How can a nanobody grip a surface where greasy aromatic rings lie among charged side chains and exposed backbone? The rings favor nonpolar cover, while polar groups that give up water need new partners. Here that surface belongs to a beta-lactamase from Persicobacter. Nothing was tested in the laboratory, so all structures and effects on binding are computed.

Target sequence: MPTFATFLLLLFFGLPAFTQNIKISDHVFLSPINEHTYLHVSFHEFEGFGKVASNGLLVIKNGKALLVDTPADEPTTIELYDYITSELNAQVTTLIIGHYHADCMAGMPFLQEKGVETISGSKTSSICKNTGKAQSQRKFKKALNFDFEGSKVDCRYLGGGHTEDNIVVYLPEEKILFGGCLVKSLSSKNLGNTEDADLKAWPKTLNKVEKTFPMSKIVIPGHGRSGGMDLILHSMDLLKNHKK

Starting nanobody: QVQLVESGGGSVQAGGSLRLSCAASGTTDGLDTFGWFRQAPGKEREGVAALEREFDLTYYADSVKGRFTVSLDNAKNTVYLQMNSLKPEDTALYYCAADDDGGMVGLNEGFYDYWGQGTQVTVSA

Here is the predicted structure of the unmutated complex.
């Protein structure tokens, strides 16, 4: 008698590892970095052009959440906020703004209405005041170090670059540097939009970042894939080739 | 080096379907975005559809929405364009494009560093 081959059906029955991307919507995703830390990635559609991704940081500890930057629009910020509160069961307590552009702070007024403490560099606040935009409640000139649920957070203004006001955020225990738009991904072929940039200061600012945070294991650009300290070197190379 | 090779073009009557394939080879591990473009005789090349790999996001030209579907087979490093309800206006040379920057998905030629040679699609009335 012929023996029928039994096909073994492999089914997904276990919980997935927290290393997979989380789709919140067609506009915003979470990319896990480690147990407590996520990249939030949002896509903003520009008419007739396409969708452009922006990175931010999400730290969750003890049922509380810290954000670095918002998505580039309020509806997408609401989607991110609702997911954190409803699905991750965390209270958003803190927002840090990287610089005054929409891909960092478009959602800040909504988060302020929700009682989130908002933090920026003092130059960001000055630009917002001068342009009639909402300001952060807490500001710093050069540095702000604080404790978030047992994790140290080190915010620094090291000079102009992508904008005159851009800051970086460092998590020393995890050795994560959120460089934002000051830092370009390895796949970036140019500086992108430099209309508001300080091209003279930018190389000096990146040198200060490298000197201040030489032990960074993960460096997060404003757009595109994370990497190591080679993103700082790549950004310097793009600036060198941009001169004249 | 990345090489892109399109196939699946041909002739079809209006209302018909075709599936284009684009096989990527070489150093493909870093490719994060894929696009399909087309150029009709005497016209500028235009974007048709795009796909971003990490988040599975797609973007379509208005002229093809609901008729065309872009997809990716990661195991084969092959991107597809399923073209349904074809019209004579879809007659063109179709190009596959790719890039290693996943920060953008769209129909701007400047998003893509790597290009194929094209495959002809002809739709007769």
């Amino acid at each position: 008698m012929p023996t029928f081959a039994t096909f073994l059906l492999l089914l997904f029955f276990g919980l997935p590892a927290f290393t997979q991307n989380i789709k919140i919507s067609d506009h915003v995703f979470l990319s896990p970095i480690n147990e407590h830390t996520y990249l939030h990635v949002s896509f903003h559609e520009f008419e007739g052009f396409g969708k452009v991704a922006s990175n931010g940081l999400l730290v969750i500890k003890n049922g509380k959440a810290l954000l670095v930057d918002t998505p580039a629009d309020e509806p997408t910020t609401i989607e991110l906020y609702d997911y954190i509160t409803s699905e991750l069961n965390a209270q958003v307590t803190t927002l840090i703004i990287g610089h005054y552009h929409a891909d960092c702070m478009a959602g800040m007024p909504f988060l302020q209405e929700k009682g989130v403490e908002t933090i920026s560099g003092s130059k960001t606040s000055s630009i917002c005041k001068n342009t009639g935009k909402a300001q952060s409640q807490r500001k710093f000139k050069k540095a702000l170090n604080f404790d978030f649920e047992g994790s140290k957070v080190d915010c620094r203004y090291l000079g102009g670059g992508h904008t005159e006001d851009n800051i970086v955020v460092y998590l020393p225990e995890e050795k994560i540097l959120f460089g934002g738009c000051l830092v370009k991904s390895l796949s970036s072929k140019n500086l992108g939009n430099t209309e508001d940039a300080d091209l003279k200061a930018w190389p000096k600012t990146l040198n200060k970042v490298e000197k201040t945070f030489p032990m960074s294991k993960i460096v997060i650009p404003g757009h595109g894939r994370s990497g190591g300290m080679d993103l700082i070197l790549h950004s310097m190379d793009l600036l060198k080739n941009h001169k004249k | 080096q990345v090489q892109l090779v399109e196939s699946g073009g041909g002739s079809v009557q209006a209302g018909g379907s075709l599936r284009l394939s684009c096989a990527a080879s070489g150093t493909t591990d870093g490719l994060d975005t894929f696009g399909w473009f087309r150029q009709a005789p005497g016209k500028e090349r235009e974007g048709v559809a795009a796909l971003e790999r990490e988040f599975d996001l797609t973007y379509y030209a208005d002229s093809v929405k609901g008729r065309f579907t872009v997809s990716l087979d990661n195991a084969k490093n092959t991107v597809y364009l399923q073209m349904n309800s074809l019209k004579p206006e879809d007659t063109a040379l179709y190009y596959c494009a790719a890039d290693d920057d996943g920060g953008m998905v769209g129909l701007n030629e400047g998003f893509y560093d790597y290009w194929g040679q094209g495959t002809q699609v002809t739709v007769s009335a």

Residues are numbered sequentially along each chain, not by an antibody scheme. Every mutation is in the nanobody and is made on the incumbent, the best design so far.

What happens with Phe55Gln and Asp100Glu together? Phe55, in CDR2, rests against the target's Asn21, Phe29, Val41 and Phe43, while Asp100, in CDR3, forms a salt bridge with target Lys189.

Prediction: The variant ranks far lower and yields no reliable bound structure. A polar amide probably suits the greasy patch poorly, though the paired mutations share the blame.

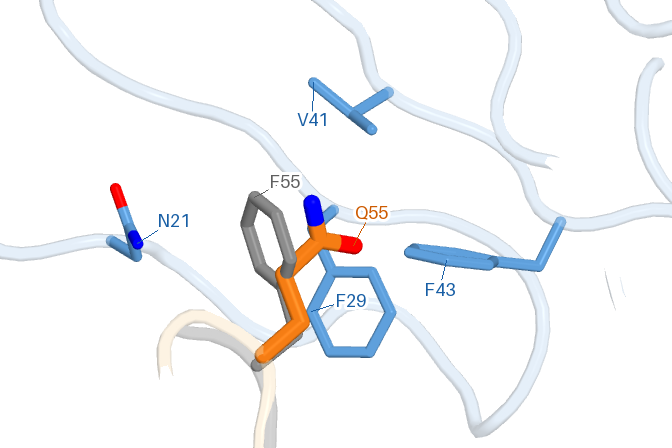
Phe55Gln, laid onto the earlier design's pose, near target Asn21, Phe29, Val41 and Phe43, with the old side chain gray, the new one orange and target residues blue. In every panel, a dashed line is a polar contact in that particular model; a bond that most other predictions lack is treated as absent in the text.

Does Glu54Asn matter, given that this CDR2 glutamate hydrogen-bonds to target Asn21?

Prediction: The ranking is essentially unchanged, and the incumbent stays. Asn54 reaches Asn21 through a backbone hydrogen bond, suggesting that the charge is dispensable.

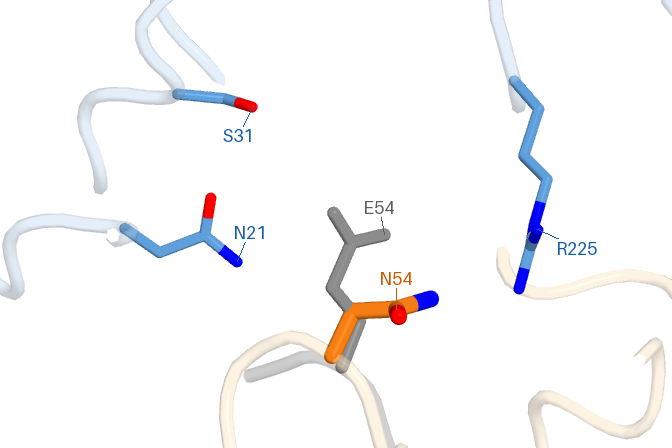
Phe55's neighbor mutation Glu54Asn, with target Asn21, Ser31 and Arg225.

What does Phe55Val alone do at the patch formed by target Asn21, Phe29, Val41 and Phe43?

Prediction: It is predicted to destabilize the complex severely, and no dependable pose emerges. Valine is nonpolar but probably too short to fill the ring's space.

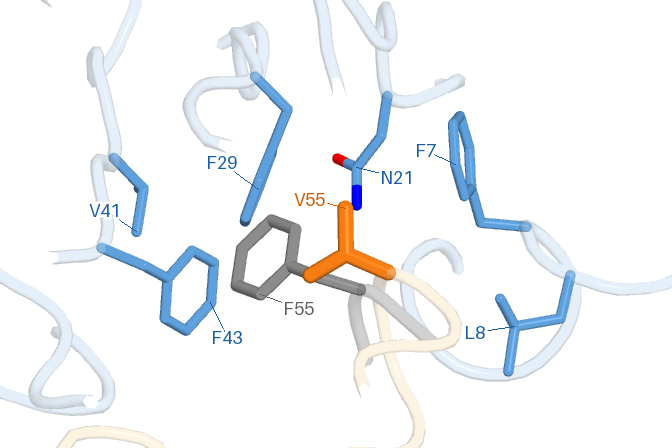
Phe55Val, with target Asn21, Phe29, Val41 and Phe43.

How does Gly106Thr fare in CDR3, where glycine only grazes target Phe49 and Gly50?

Prediction: The predicted effect is positive, making this the incumbent. Thr106 lies against Phe49 and hydrogen-bonds to its backbone, a plausible source of the gain. The nanobody's Tyr59 also trades its hydrogen bond with target Glu45 for one with the Gly48 backbone.

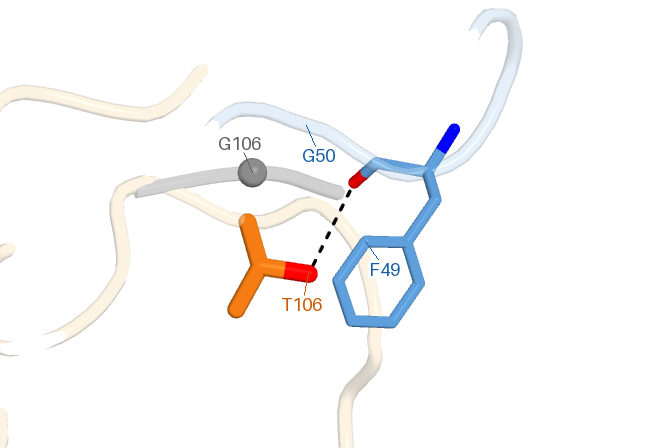
Gly106Thr, with target Phe49 and Gly50.

Leu57, in CDR2, leans on target Phe29 and Phe43. What follows from Leu57Phe?

Prediction: This is expected to hurt badly. Phe57 keeps both partners and reaches target Asp26, but the nanobody's Phe55 loses Phe43 and its Thr106 no longer rests on Phe49. The larger ring seems to crowd the interface.

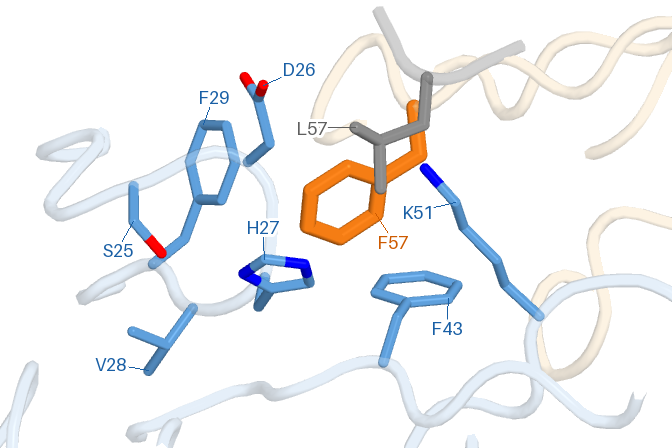
Leu57Phe, with target Asp26, Phe29, Phe43 and Lys51.

And Leu57Asp, which puts a charge where leucine meets the same target rings?

Prediction: The variant ranks far lower. Asp57 forms a salt bridge with target Lys51 but leaves both phenylalanines. An exposed ion pair apparently cannot repay the lost nonpolar contact.

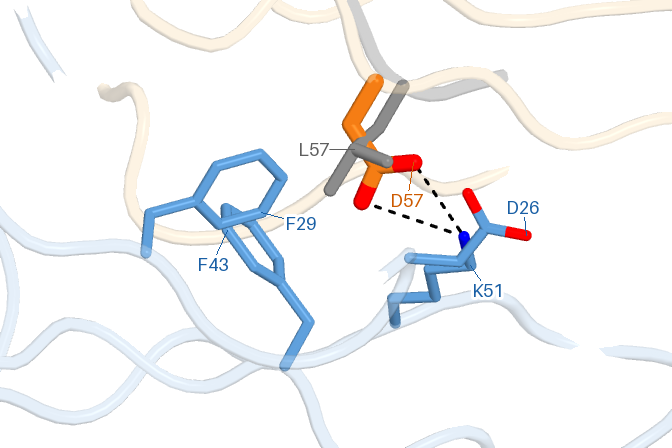
Leu57Asp, with target Asp26, Phe29, Phe43 and Lys51.

What comes of Glu52His with Gly103Ser? Glu52, in CDR2, has no lasting target contact, and Gly103, in CDR3, pairs backbone to backbone with target Ala53.

Prediction: Together they are predicted to stabilize the complex, and both are carried forward. His52 settles against target Phe43, while Ser103 keeps the backbone bond and adds contact with target His223. Either or both could explain the gain.

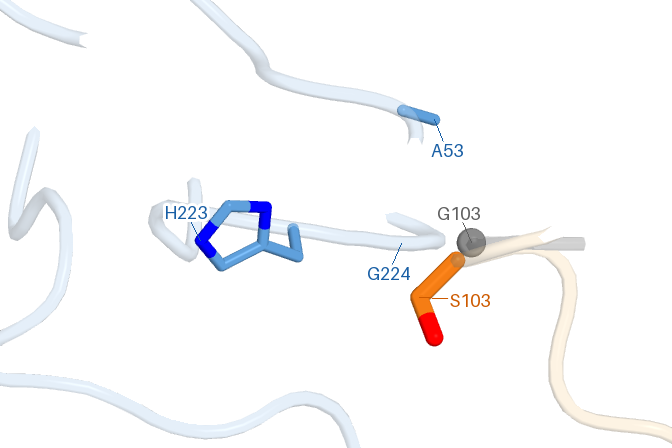
Gly103Ser, with target Ala53, His223 and Gly224.

Consider Asp32Gly with Asp100Leu. Asp32, in CDR1, forms a salt bridge with target Arg225, and Asp100 now touches target Ser187 and makes a backbone hydrogen bond to it. What does removing both charges do?

Prediction: The variant roughly ties and is not kept. Gly32 scarcely reaches Arg225, and the nanobody's Asp99 loses its bridge to target Lys189. New hydrogen bonds to Arg225 from nanobody Gly30, Leu100 and Asp101 may compensate.

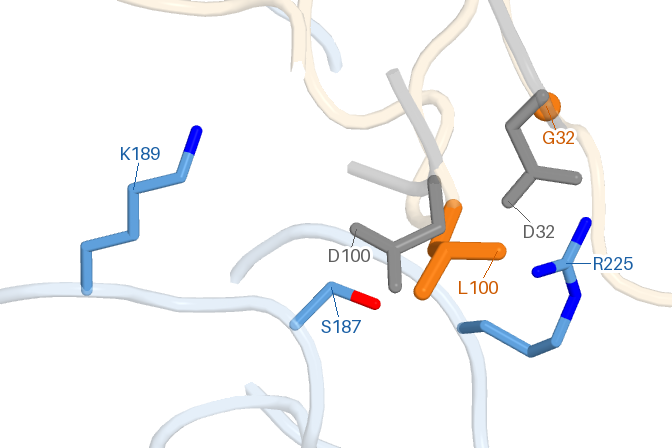
Asp100Leu and Asp32Gly, with target Ser187, Lys189 and Arg225.

In the incumbent, Leu57 touches target Asp26, Phe29 and Phe43. What is the effect of Leu57Val?

Prediction: It is predicted to boost binding and becomes the incumbent. Val57 keeps both rings and withdraws from Asp26, although nanobody residues 106 to 108 lose some contact with target Phe49. The contacts alone do not explain the gain, but a compact nonpolar group may fit more comfortably.

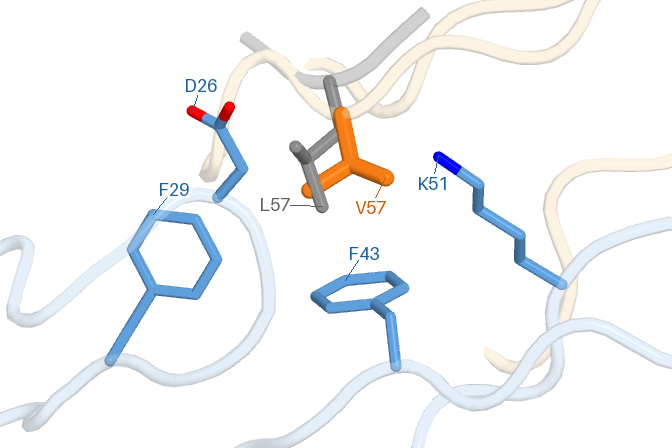
Leu57Val, with target Asp26, Phe29, Phe43 and Lys51.

How does Tyr59Asn compare? This CDR2 tyrosine lies across target Glu45, Gly50 and Lys51 and hydrogen-bonds to the Gly48 backbone.

Prediction: The ranking hardly moves, and tyrosine stays. Asn59 only brushes that stretch, so the ring's contacts seem to contribute little on balance.

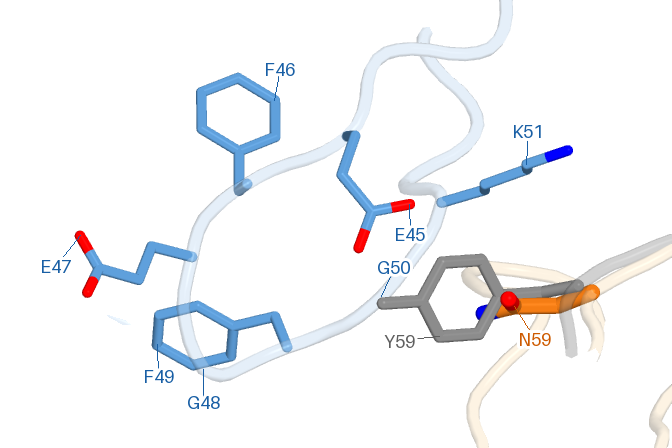
Tyr59Asn, with target Glu45, Gly48, Gly50 and Lys51.

What about Asp32Glu, which lengthens the acid paired with target Arg225?

Prediction: The predicted effect is neutral, leaving the incumbent in place. Glu32 keeps the salt bridge and lies along the arginine, whose flexibility probably accommodates either length.

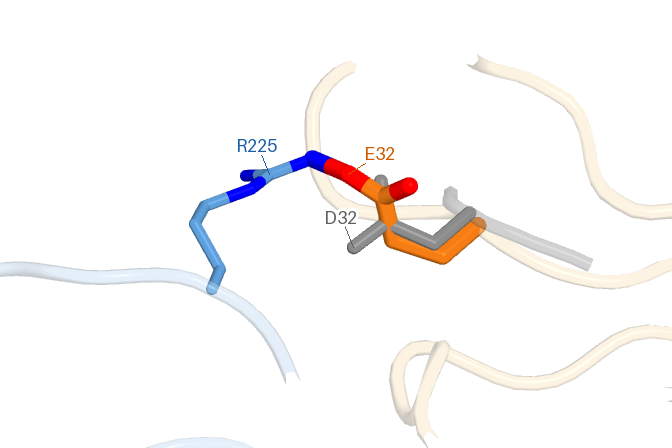
Asp32Glu, with target Arg225.

Suppose Asp32Gly is combined with Gly102Asp. Asp32 bridges to target Arg225, while Gly102, in CDR3, skims target Ala53, Ser187 and Gly224. What results?

Prediction: The variant ranks about level and is set aside. Asp102 takes over the salt bridge and hydrogen-bonds to the Arg225 backbone, so one acid may simply stand in for the other.

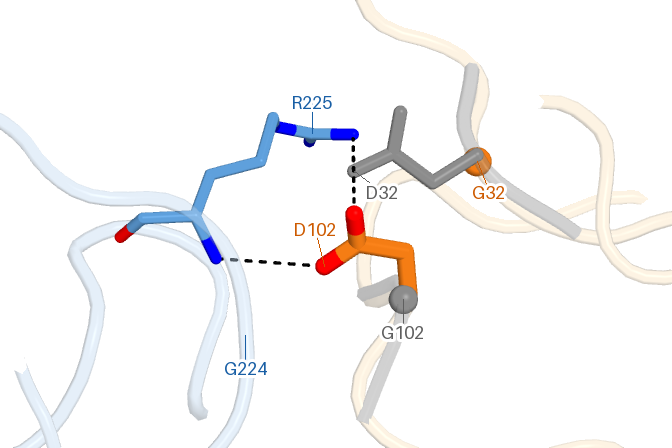
Gly102Asp and Asp32Gly, with target Gly224 and Arg225.

How do Asp29Ser and Val57Ala perform together? The nanobody's Asp29, in CDR1, hardly meets target Arg225, whereas Val57 sits against target Phe29 and Phe43.

Prediction: The pair is predicted to diminish binding and is dropped. Ser29 stays marginal, and Ala57 retains Phe43 but loses Phe29. Alanine is probably too small, although the variant does not isolate it.

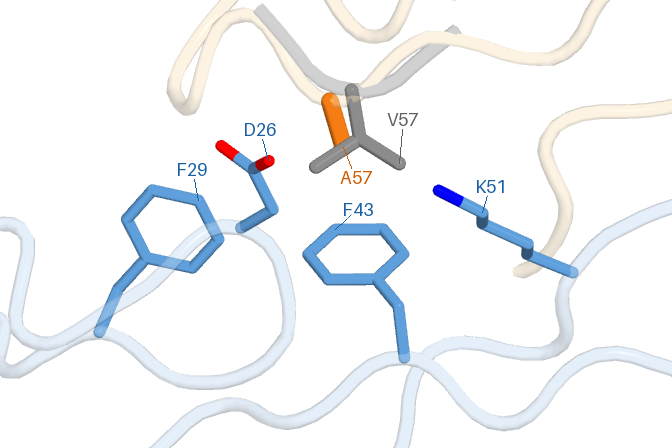
Val57Ala, with target Asp26, Phe29, Phe43 and Lys51.

Asp99, in CDR3, forms a salt bridge with target Lys189. What does Asp99Gly change?

Prediction: The ranking changes little, and the incumbent stands. Gly99 makes no stable contact, but neighboring Asp100 picks up Lys189, which may cover the loss.

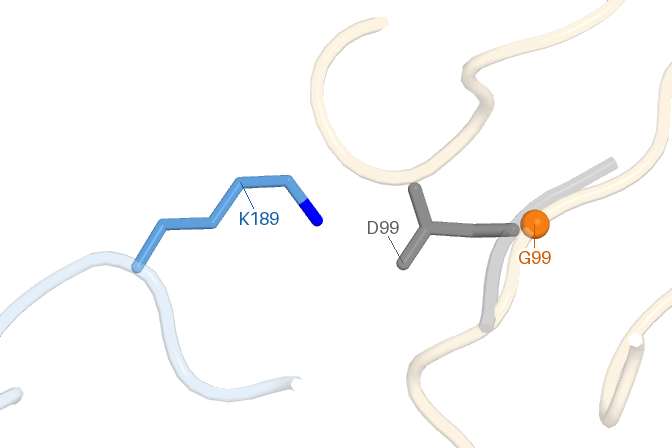
Asp99Gly, with target Lys189.

What happens with Phe55Leu and Asp100Ser? Phe55 covers target Phe29, Val41 and Phe43, and Asp100 now only grazes target Ser187.

Prediction: The combination is expected to hurt and is not kept. Leu55 touches the same patch plus target Asn21, and Ser100 makes a backbone hydrogen bond to Ser187. No lost contact accounts for the drop. Leucine may fit less snugly than a flat ring, but Asp100Ser could also contribute.

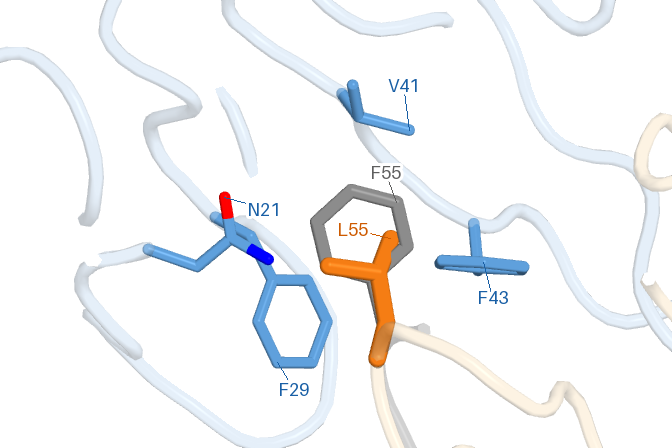
Phe55Leu, with target Asn21, Phe29, Val41 and Phe43.

The best design overall carries Glu52His, Leu57Val, Gly103Ser and Gly106Thr. It ranks far higher than the starting nanobody, and its interface is modelled with confidence.

Final nanobody: QVQLVESGGGSVQAGGSLRLSCAASGTTDGLDTFGWFRQAPGKEREGVAALHREFDVTYYADSVKGRFTVSLDNAKNTVYLQMNSLKPEDTALYYCAADDDGSMVTLNEGFYDYWGQGTQVTVSA

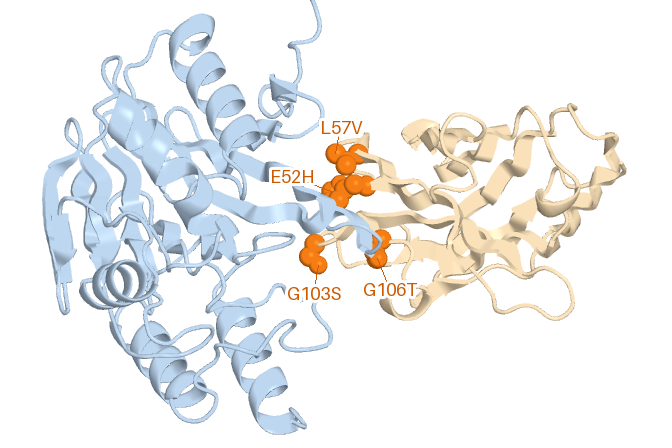
The whole final complex, with the target pale blue, the nanobody pale orange and side chains that differ from the start as orange spheres.

What, then, does this target want from a binder? Above all, the predictions favor well-fitted cover for its Phe29, Val41 and Phe43. That means phenylalanine at nanobody position 55, where every variant with a smaller or polar residue ranks lower, and a compact nonpolar valine at 57, avoiding an aromatic ring, an acid and probably alanine.

They also favor CDR3 lying along the target's backbone, with Ser103 paired to Ala53, Val105 paired to Lys51, and a small hydrogen-bonding threonine at 106 beside Phe49. His52 against target Phe43 and Ser103 against target His223 are supported only as a pair.

The polar rim appears more forgiving. Nanobody positions 54 and 59 tolerate asparagine, and the acids facing target Lys189 and Arg225 can be exchanged or relocated with little predicted effect. The predictions advise against giving up contact with the aromatic patch to gain a salt bridge.